Editing a minibinder against the DivIB POTRA domain

The target is the POTRA domain of cell division protein DivIB from Bacillus cytotoxicus.

Target sequence: SNIKKISVFGNHYMTDEQVMEKSGITYKTSYFRVTARQAEENLKKQIEIKSVDVKKRFPNKIDIHIEEY

Starting binder: DREARRRLERLVRRADELVERVERELPGELARELVGFLREERERQLEEAERPDFDADRKLGQFEENLASVGRFIVREAARLA

Co-folded model of the target and the binder:
């Protein structure tokens, strides 16, 4: 249930760590406790983010694609 | 369109079959976690399919790959527990 890899794409102003933290996903988060929907909802609250698409790749990978303003 | 809808319906049935298999073959906590994952992925796909910008090829491909990965995981885990 551990996350093996979190990949962040499209962030030019925000760091990977900032995107991960705002999404609610960290390497300490259980893979099954995070949902792509919730992570997207969290990220959409950030004024810097124009669009977001989060994909869970079973069993242990998460891809976060954003577009910044 | 009709082809994308039929593909979605097939994948939803596959996800439901996997839930039944998980509940039958895997221990409680792991089964609950996998059922939660499968149901969340299933419901997300149904919701996304209603959007006008739904990219069926990409999204249903991603869904299918996740289901295939779960299927392989069930086989490996059941064998490990045997």

All structures and binding outcomes here come from computer prediction, not from measurement.

The first candidate, R44→E + R58→A, is predicted to bind far worse than the starting design, our initial template. On binder helix 2, R44 rests against target A36, forms salt bridges with target E40 and D53, and hydrogen bonds to the target's V54 backbone. Glutamate instead puts negative charge beside those acids, while alanine removes another bridge to target D53 from helix 3. Trading attraction for repulsion is the likely problem.

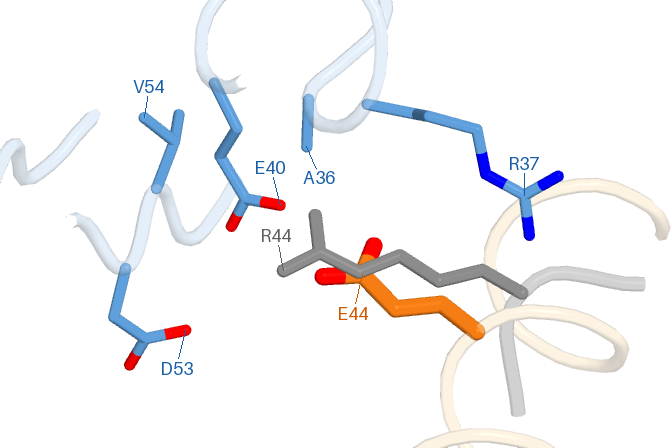
R44→E beside target A36, R37, E40, D53 and V54, with the old side chain gray, the new one orange and target residues blue. Only one of the repeated predictions is pictured each time, with dashes for its possible hydrogen bonds; the text follows the consensus of the predictions, so the two can differ.

Introduce L34→V + R44→A and you get a decline in predicted binding. Leucine reaches target F32 and F58, but the shorter valine reaches only the latter. Alanine gives up the arginine's polar network and just grazes target R37. Either loss could matter.

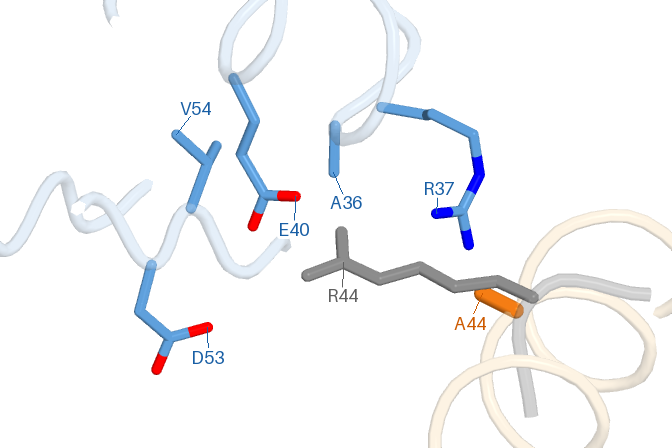
R44→A with target A36, R37, E40, D53 and V54.

Consider F37→I + R44→Q + F73→Y, which is expected to worsen binding. The binder sits differently: I37 keeps target F32 and F58 but loses target Y31 and K56, and neutral Q44 makes no salt bridges. Binder Y73 adds target P59 to its contact with target F58, apparently without making up the difference.

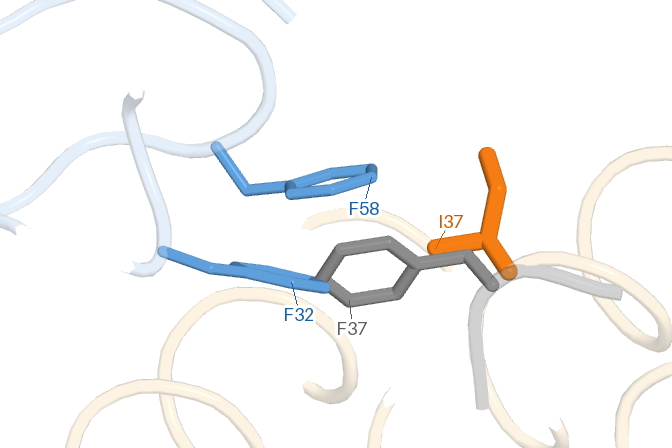
F37→I near target F32 and F58, with the old binder laid onto the new pose.

Carrying R42→I + F73→T, the binder has weaker predicted binding than the template. Position 42 has no lasting target contact in either form, and threonine still meets target F58. Binder S69 loses that ring while binder E43 gains a bridge to target R37, so the contacts offer no clear explanation.

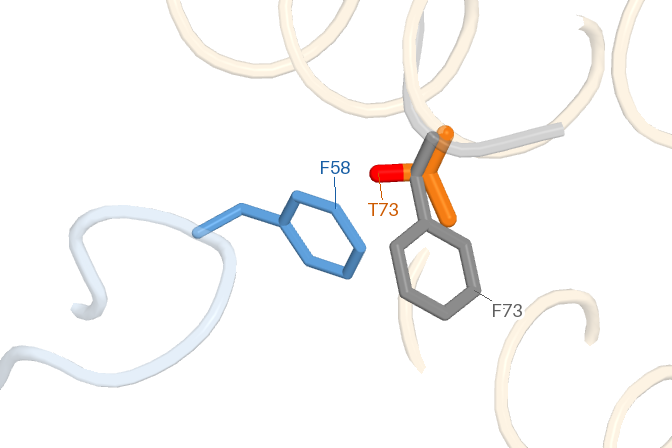
F73→T beside target F58.

Next is E33→N + E43→Y + R44→F. Predicted call: greatly reduced binding. The binder cannot be placed reliably, leaving no new contacts to read. In the template, E33 lies against target F32 and E43 has no regular partner. Phenylalanine cannot reproduce the salt bridges of binder R44, which may contribute.

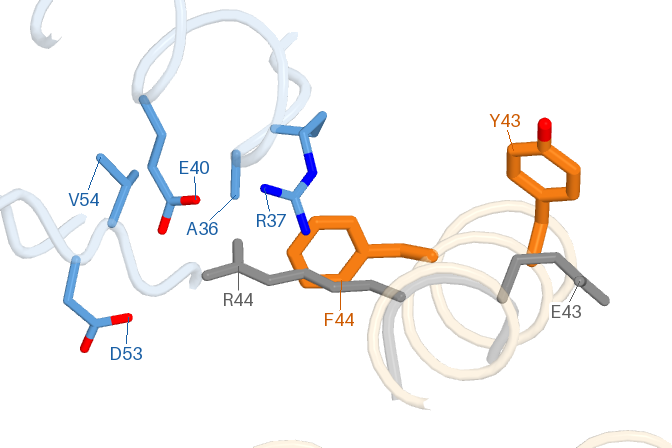
R44→F and E43→Y with target A36, R37, E40, D53 and V54.

With N66→L + I74→V, the modelled hold on the target loosens sharply, and the placement is again uncertain. Binder N66 hydrogen bonds to the backbone of target K56 and F58, something a leucine side chain cannot do. Since binder I74 has no persistent target contact, the lost amide is the likelier cause.

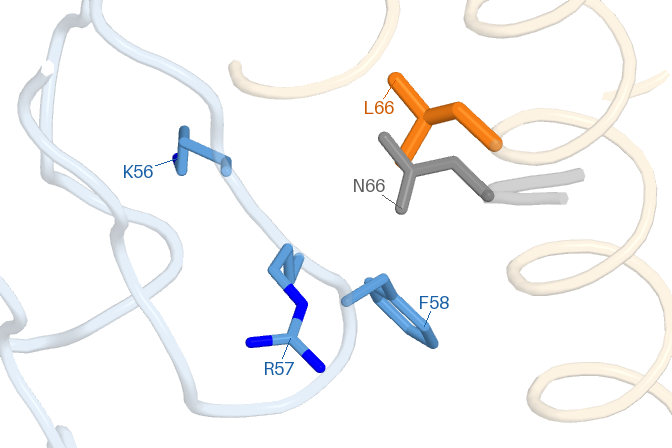
N66→L with target K56, R57 and F58.

The E41→Q + R44→H + R58→S candidate is a worse predicted binder than the template. Position 41 only brushes target K56 either way. Histidine sits loosely near target A36, R37, E40 and V54, and serine drops the bridge to target D53. A new bridge from binder R51 to target E40 seems insufficient to replace both arginines.

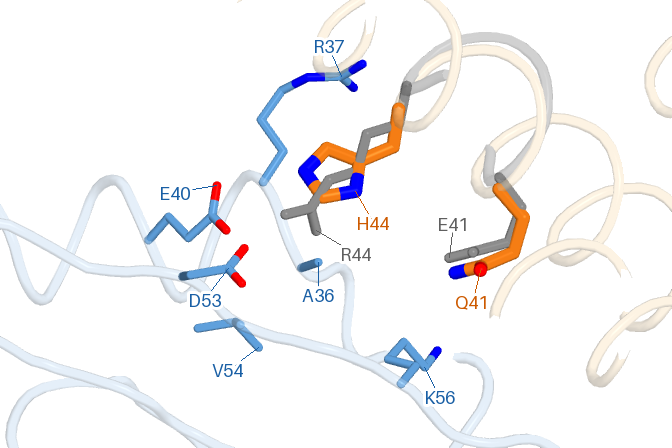
R44→H and E41→Q with target A36, R37, E40, D53, V54 and K56.

Introduce E23→R + E33→R + F37→I and you get no real shift in predicted binding. Position 23, on helix 1, stays out of the interface. Binder R33 lets go of target F32, while I37 retains target F32 and F58 in a changed pose. A smaller hydrophobic residue thus seems tolerable here, but the template stays.

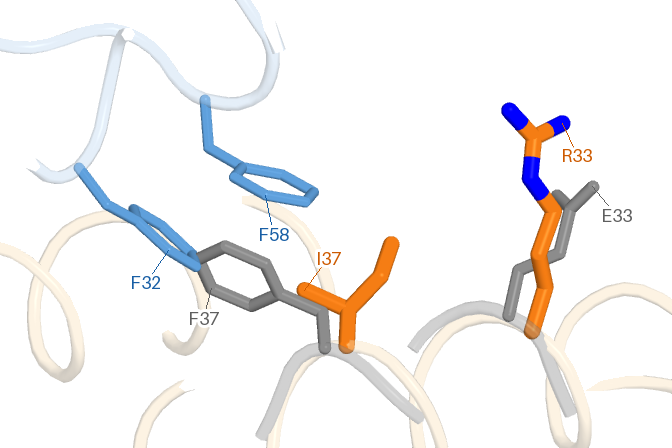
F37→I and E33→R near target F32 and F58, with the old binder laid onto the new pose.

Consider D16→R + Q62→A + E65→N, which leaves computed binding about where it is. Of these binder residues, only Q62 engages the target, lying against its K55. Alanine removes that contact, suggesting it is dispensable in this setting. The edits are not kept.

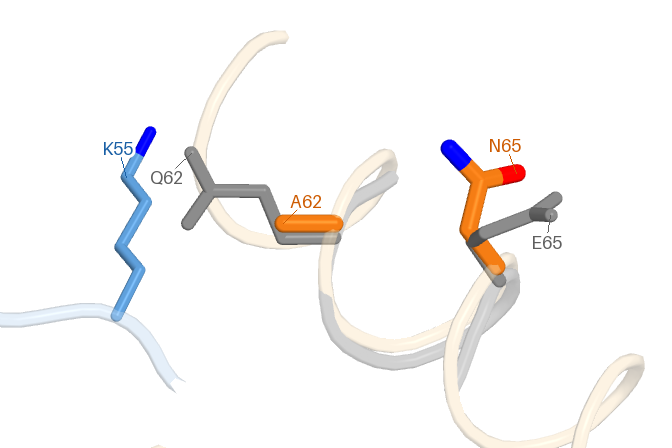
Q62→A and E65→N near target K55.

Carrying R44→N + R58→Y + V70→L, the binder is severely impaired in predicted binding, with no dependable pose. Both arginines that pair with target D53 are gone, and the valine against target F58 becomes bulkier. Lost charge pairing is plausible, though the edits cannot be separated.

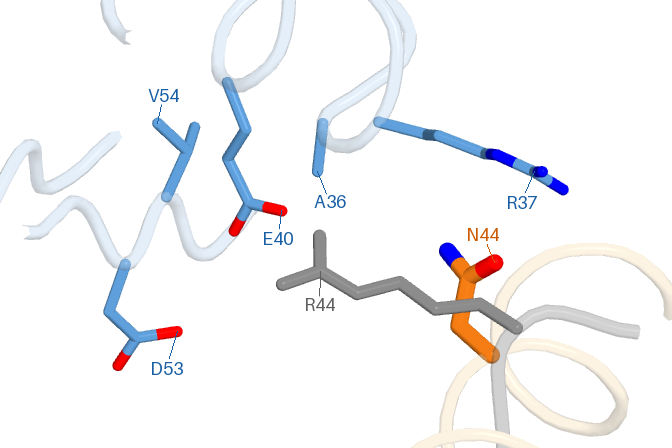
R44→N with target A36, R37, E40, D53 and V54.

For E33→H + K59→Y, the predicted call is reduced binding. Histidine preserves the contact with target F32. Tyrosine lies against target K55 and turns the salt bridge to target D53 into a hydrogen bond. Binder F37 also loses target Y31 and F32, so the cost may be spread across the interface.

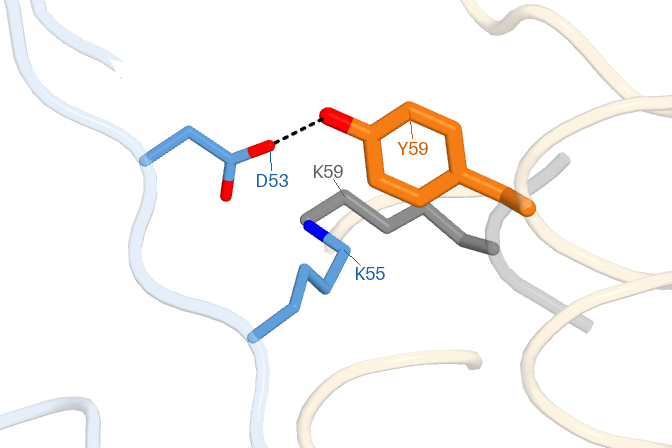
K59→Y beside target D53 and K55.

With R5→A + D16→R + R42→I, the predicted hold loosens. None of these positions steadily touches the target before or after, so any effect is presumably indirect. Binder F37 slips off target Y31 and F32, and salt bridges rearrange. Both candidates with R42→I have now lost ground, although neither isolates it.

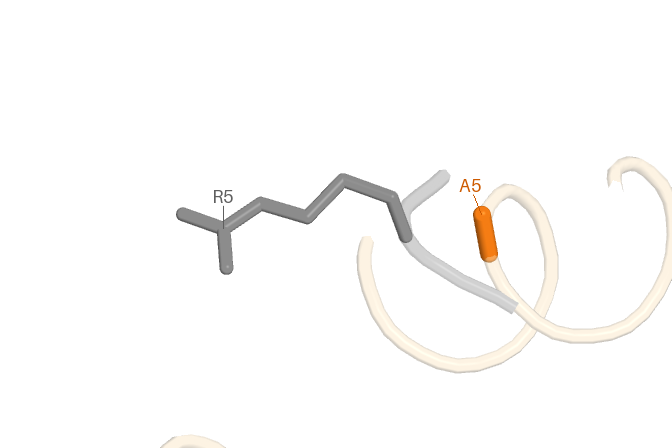
R5→A, with no target residue close enough to draw.

The E41→Q + S69→A candidate is predicted to bind about as well as the template, which stays. Glutamine skims target K56 as glutamate does, and alanine takes over serine's contact with target F58. Neither the charge nor the hydroxyl appears essential.

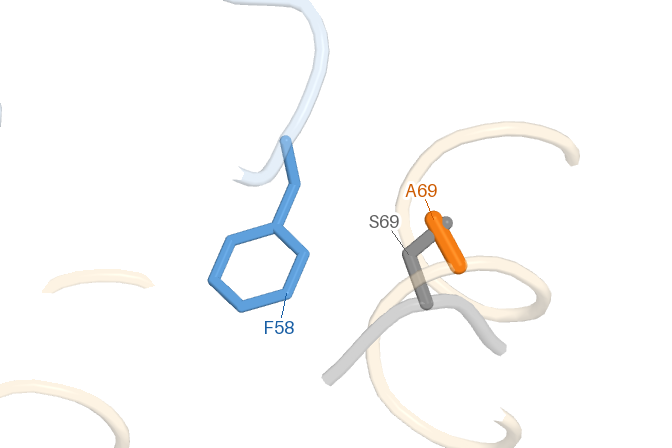
S69→A beside target F58.

Introduce E33→Q + R44→H + S69→G and you get a large improvement in predicted binding, making this the new template. Glutamine stays against target F32. Histidine now nestles against target A36 and R37 and hydrogen bonds to target E40. Glycine hardly reaches target F58, while binder N66 gains contact with that ring, perhaps because there is more room.

The same histidine appears in an earlier losing candidate that lacks binder R58, so its value probably depends on its surroundings. No single edit can take the credit.

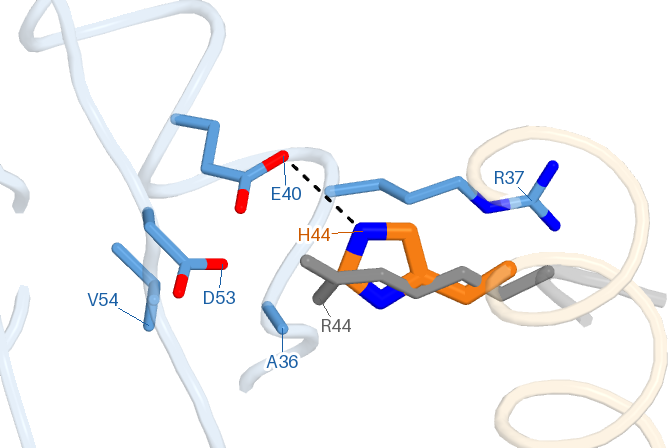
R44→H with target A36, R37, E40, D53 and V54.

Consider L46→R + F73→T, which is expected to leave binding essentially alone and is not carried forward. Position 46 has no stable target partner either way, and threonine still touches target F58. A large aromatic residue seems unnecessary at binder position 73.

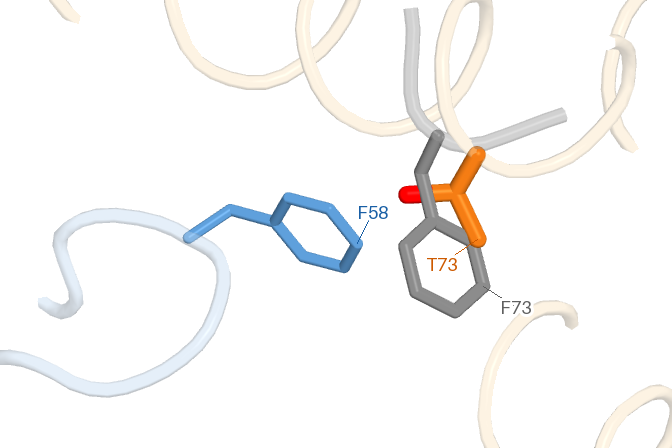
F73→T next to target F58.

Carrying E47→Q + K59→Y, the binder falls far below the template in predicted binding. Glutamine loses the salt bridge to target R37, and binder E40 loses its bridge there too. Tyrosine again offers target D53 a hydrogen bond instead of a positive charge. Weakening both charged sites together probably explains the drop.

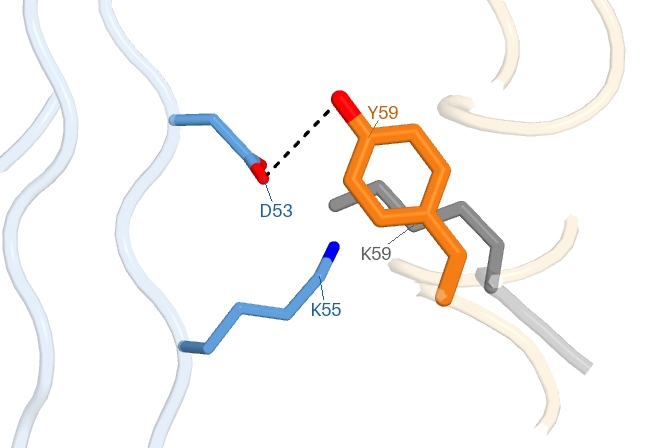
K59→Y with target D53 and K55.

Next is V19→I + E48→K + K59→T. Predicted call: enhanced binding, and all three edits enter the template. Binder E48 sits near the like charges of target E40 and D53, whereas lysine bridges to that aspartate and hydrogen bonds to the target's V54 backbone. Position 19 remains outside the interface.

Threonine gives up its position's bridge to target D53, binder R58 loses its own, and binder E47 parts from target R37. Turning repulsion into attraction at position 48 plausibly outweighs these losses, though that edit is not tested alone.

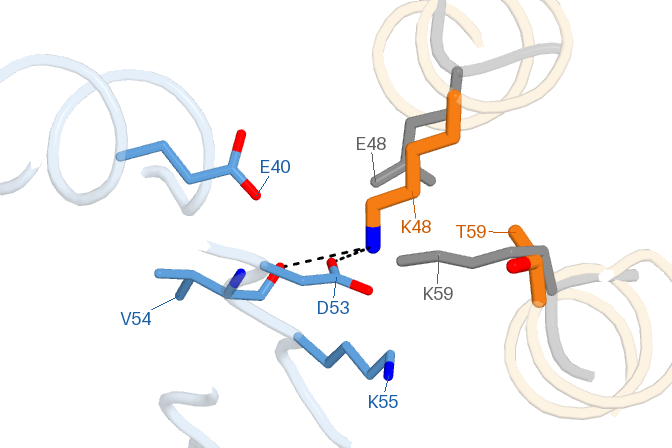
E48→K and K59→T with target E40, D53, V54 and K55.

With E43→S + Q62→E + V70→M, the computed hold loosens. Serine gains a hydrogen bond to target R37, glutamate adds a salt bridge to target K55, and methionine keeps valine's contact with target F58. These contacts look favorable and do not explain the decline.

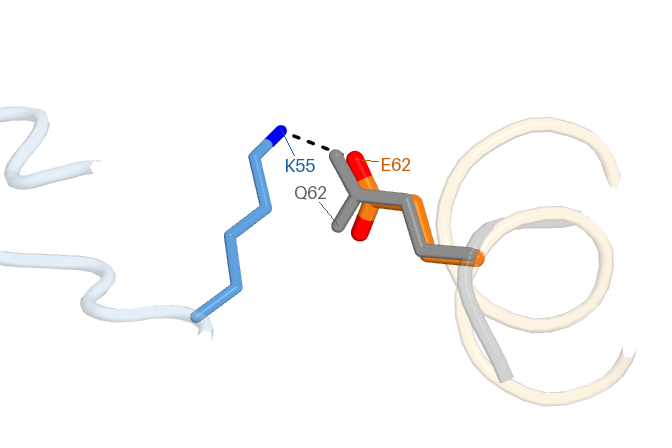
Q62→E beside target K55.

The R58→S + F73→T candidate is a slightly better predicted binder than the template, and both edits are kept. Binder R58 by now only grazes target K55, and serine hydrogen bonds to that lysine. With binder K48 serving target D53, the arginine may have become expendable. Threonine maintains contact with target F58, while binder L34 loses target F32.

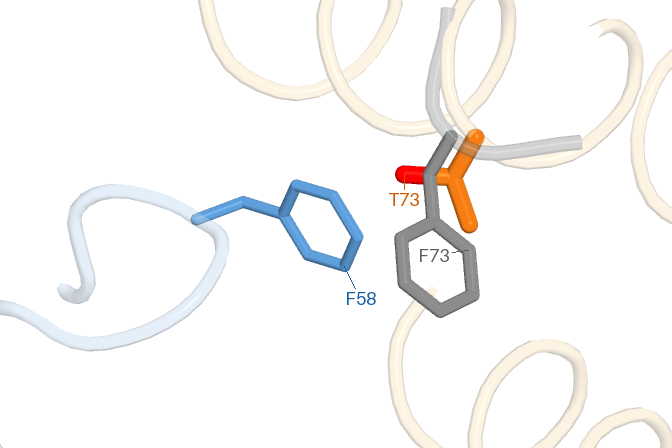
F73→T with target F58.

That candidate is the best overall, predicted to bind far better than the start. It carries V19→I + E33→Q + R44→H + E48→K + R58→S + K59→T + S69→G + F73→T.

Final binder: DREARRRLERLVRRADELIERVERELPGELARQLVGFLREEREHQLEKAERPDFDADSTLGQFEENLAGVGRTIVREAARLA

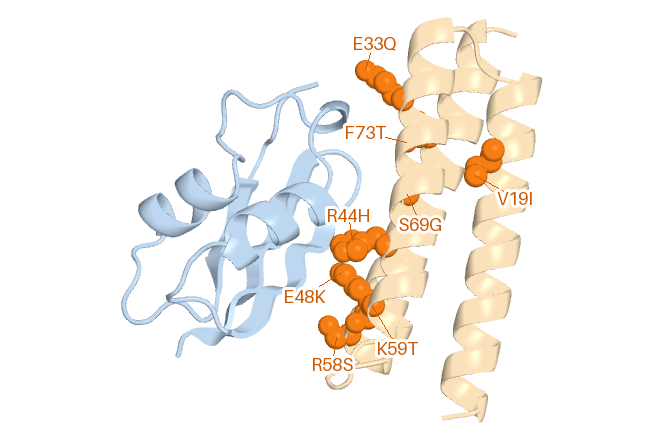
The whole final complex, with the target pale blue, the binder pale orange and side chains that differ from the start as orange spheres.

The predictions favor a binder that uses helices 2 and 3 to cover the target's aromatic patch. Binder L34, F37, V70 and T73 surround target F58, while binder Q33 and F37 cover target F32. Hydrophobic side chains suit positions 34, 37 and 70, and small ones suffice at 69 and 73. An amide at binder position 66 looks worth preserving for its hydrogen bonds to the target backbone.

They also favor matching the target's charges: binder K48 against target D53, binder R51 against target E40, and binder E40 against target R37. Binder position 44 does best with a side chain that both packs and makes a polar contact to target E40, as arginine does initially and histidine does in the final combination.

The things to avoid, each inferred from combined edits, are acids at binder positions 44 and 48, tyrosine at 59, leucine at 66, isoleucine at 42, and removing positive partners of target D53 without supplying another.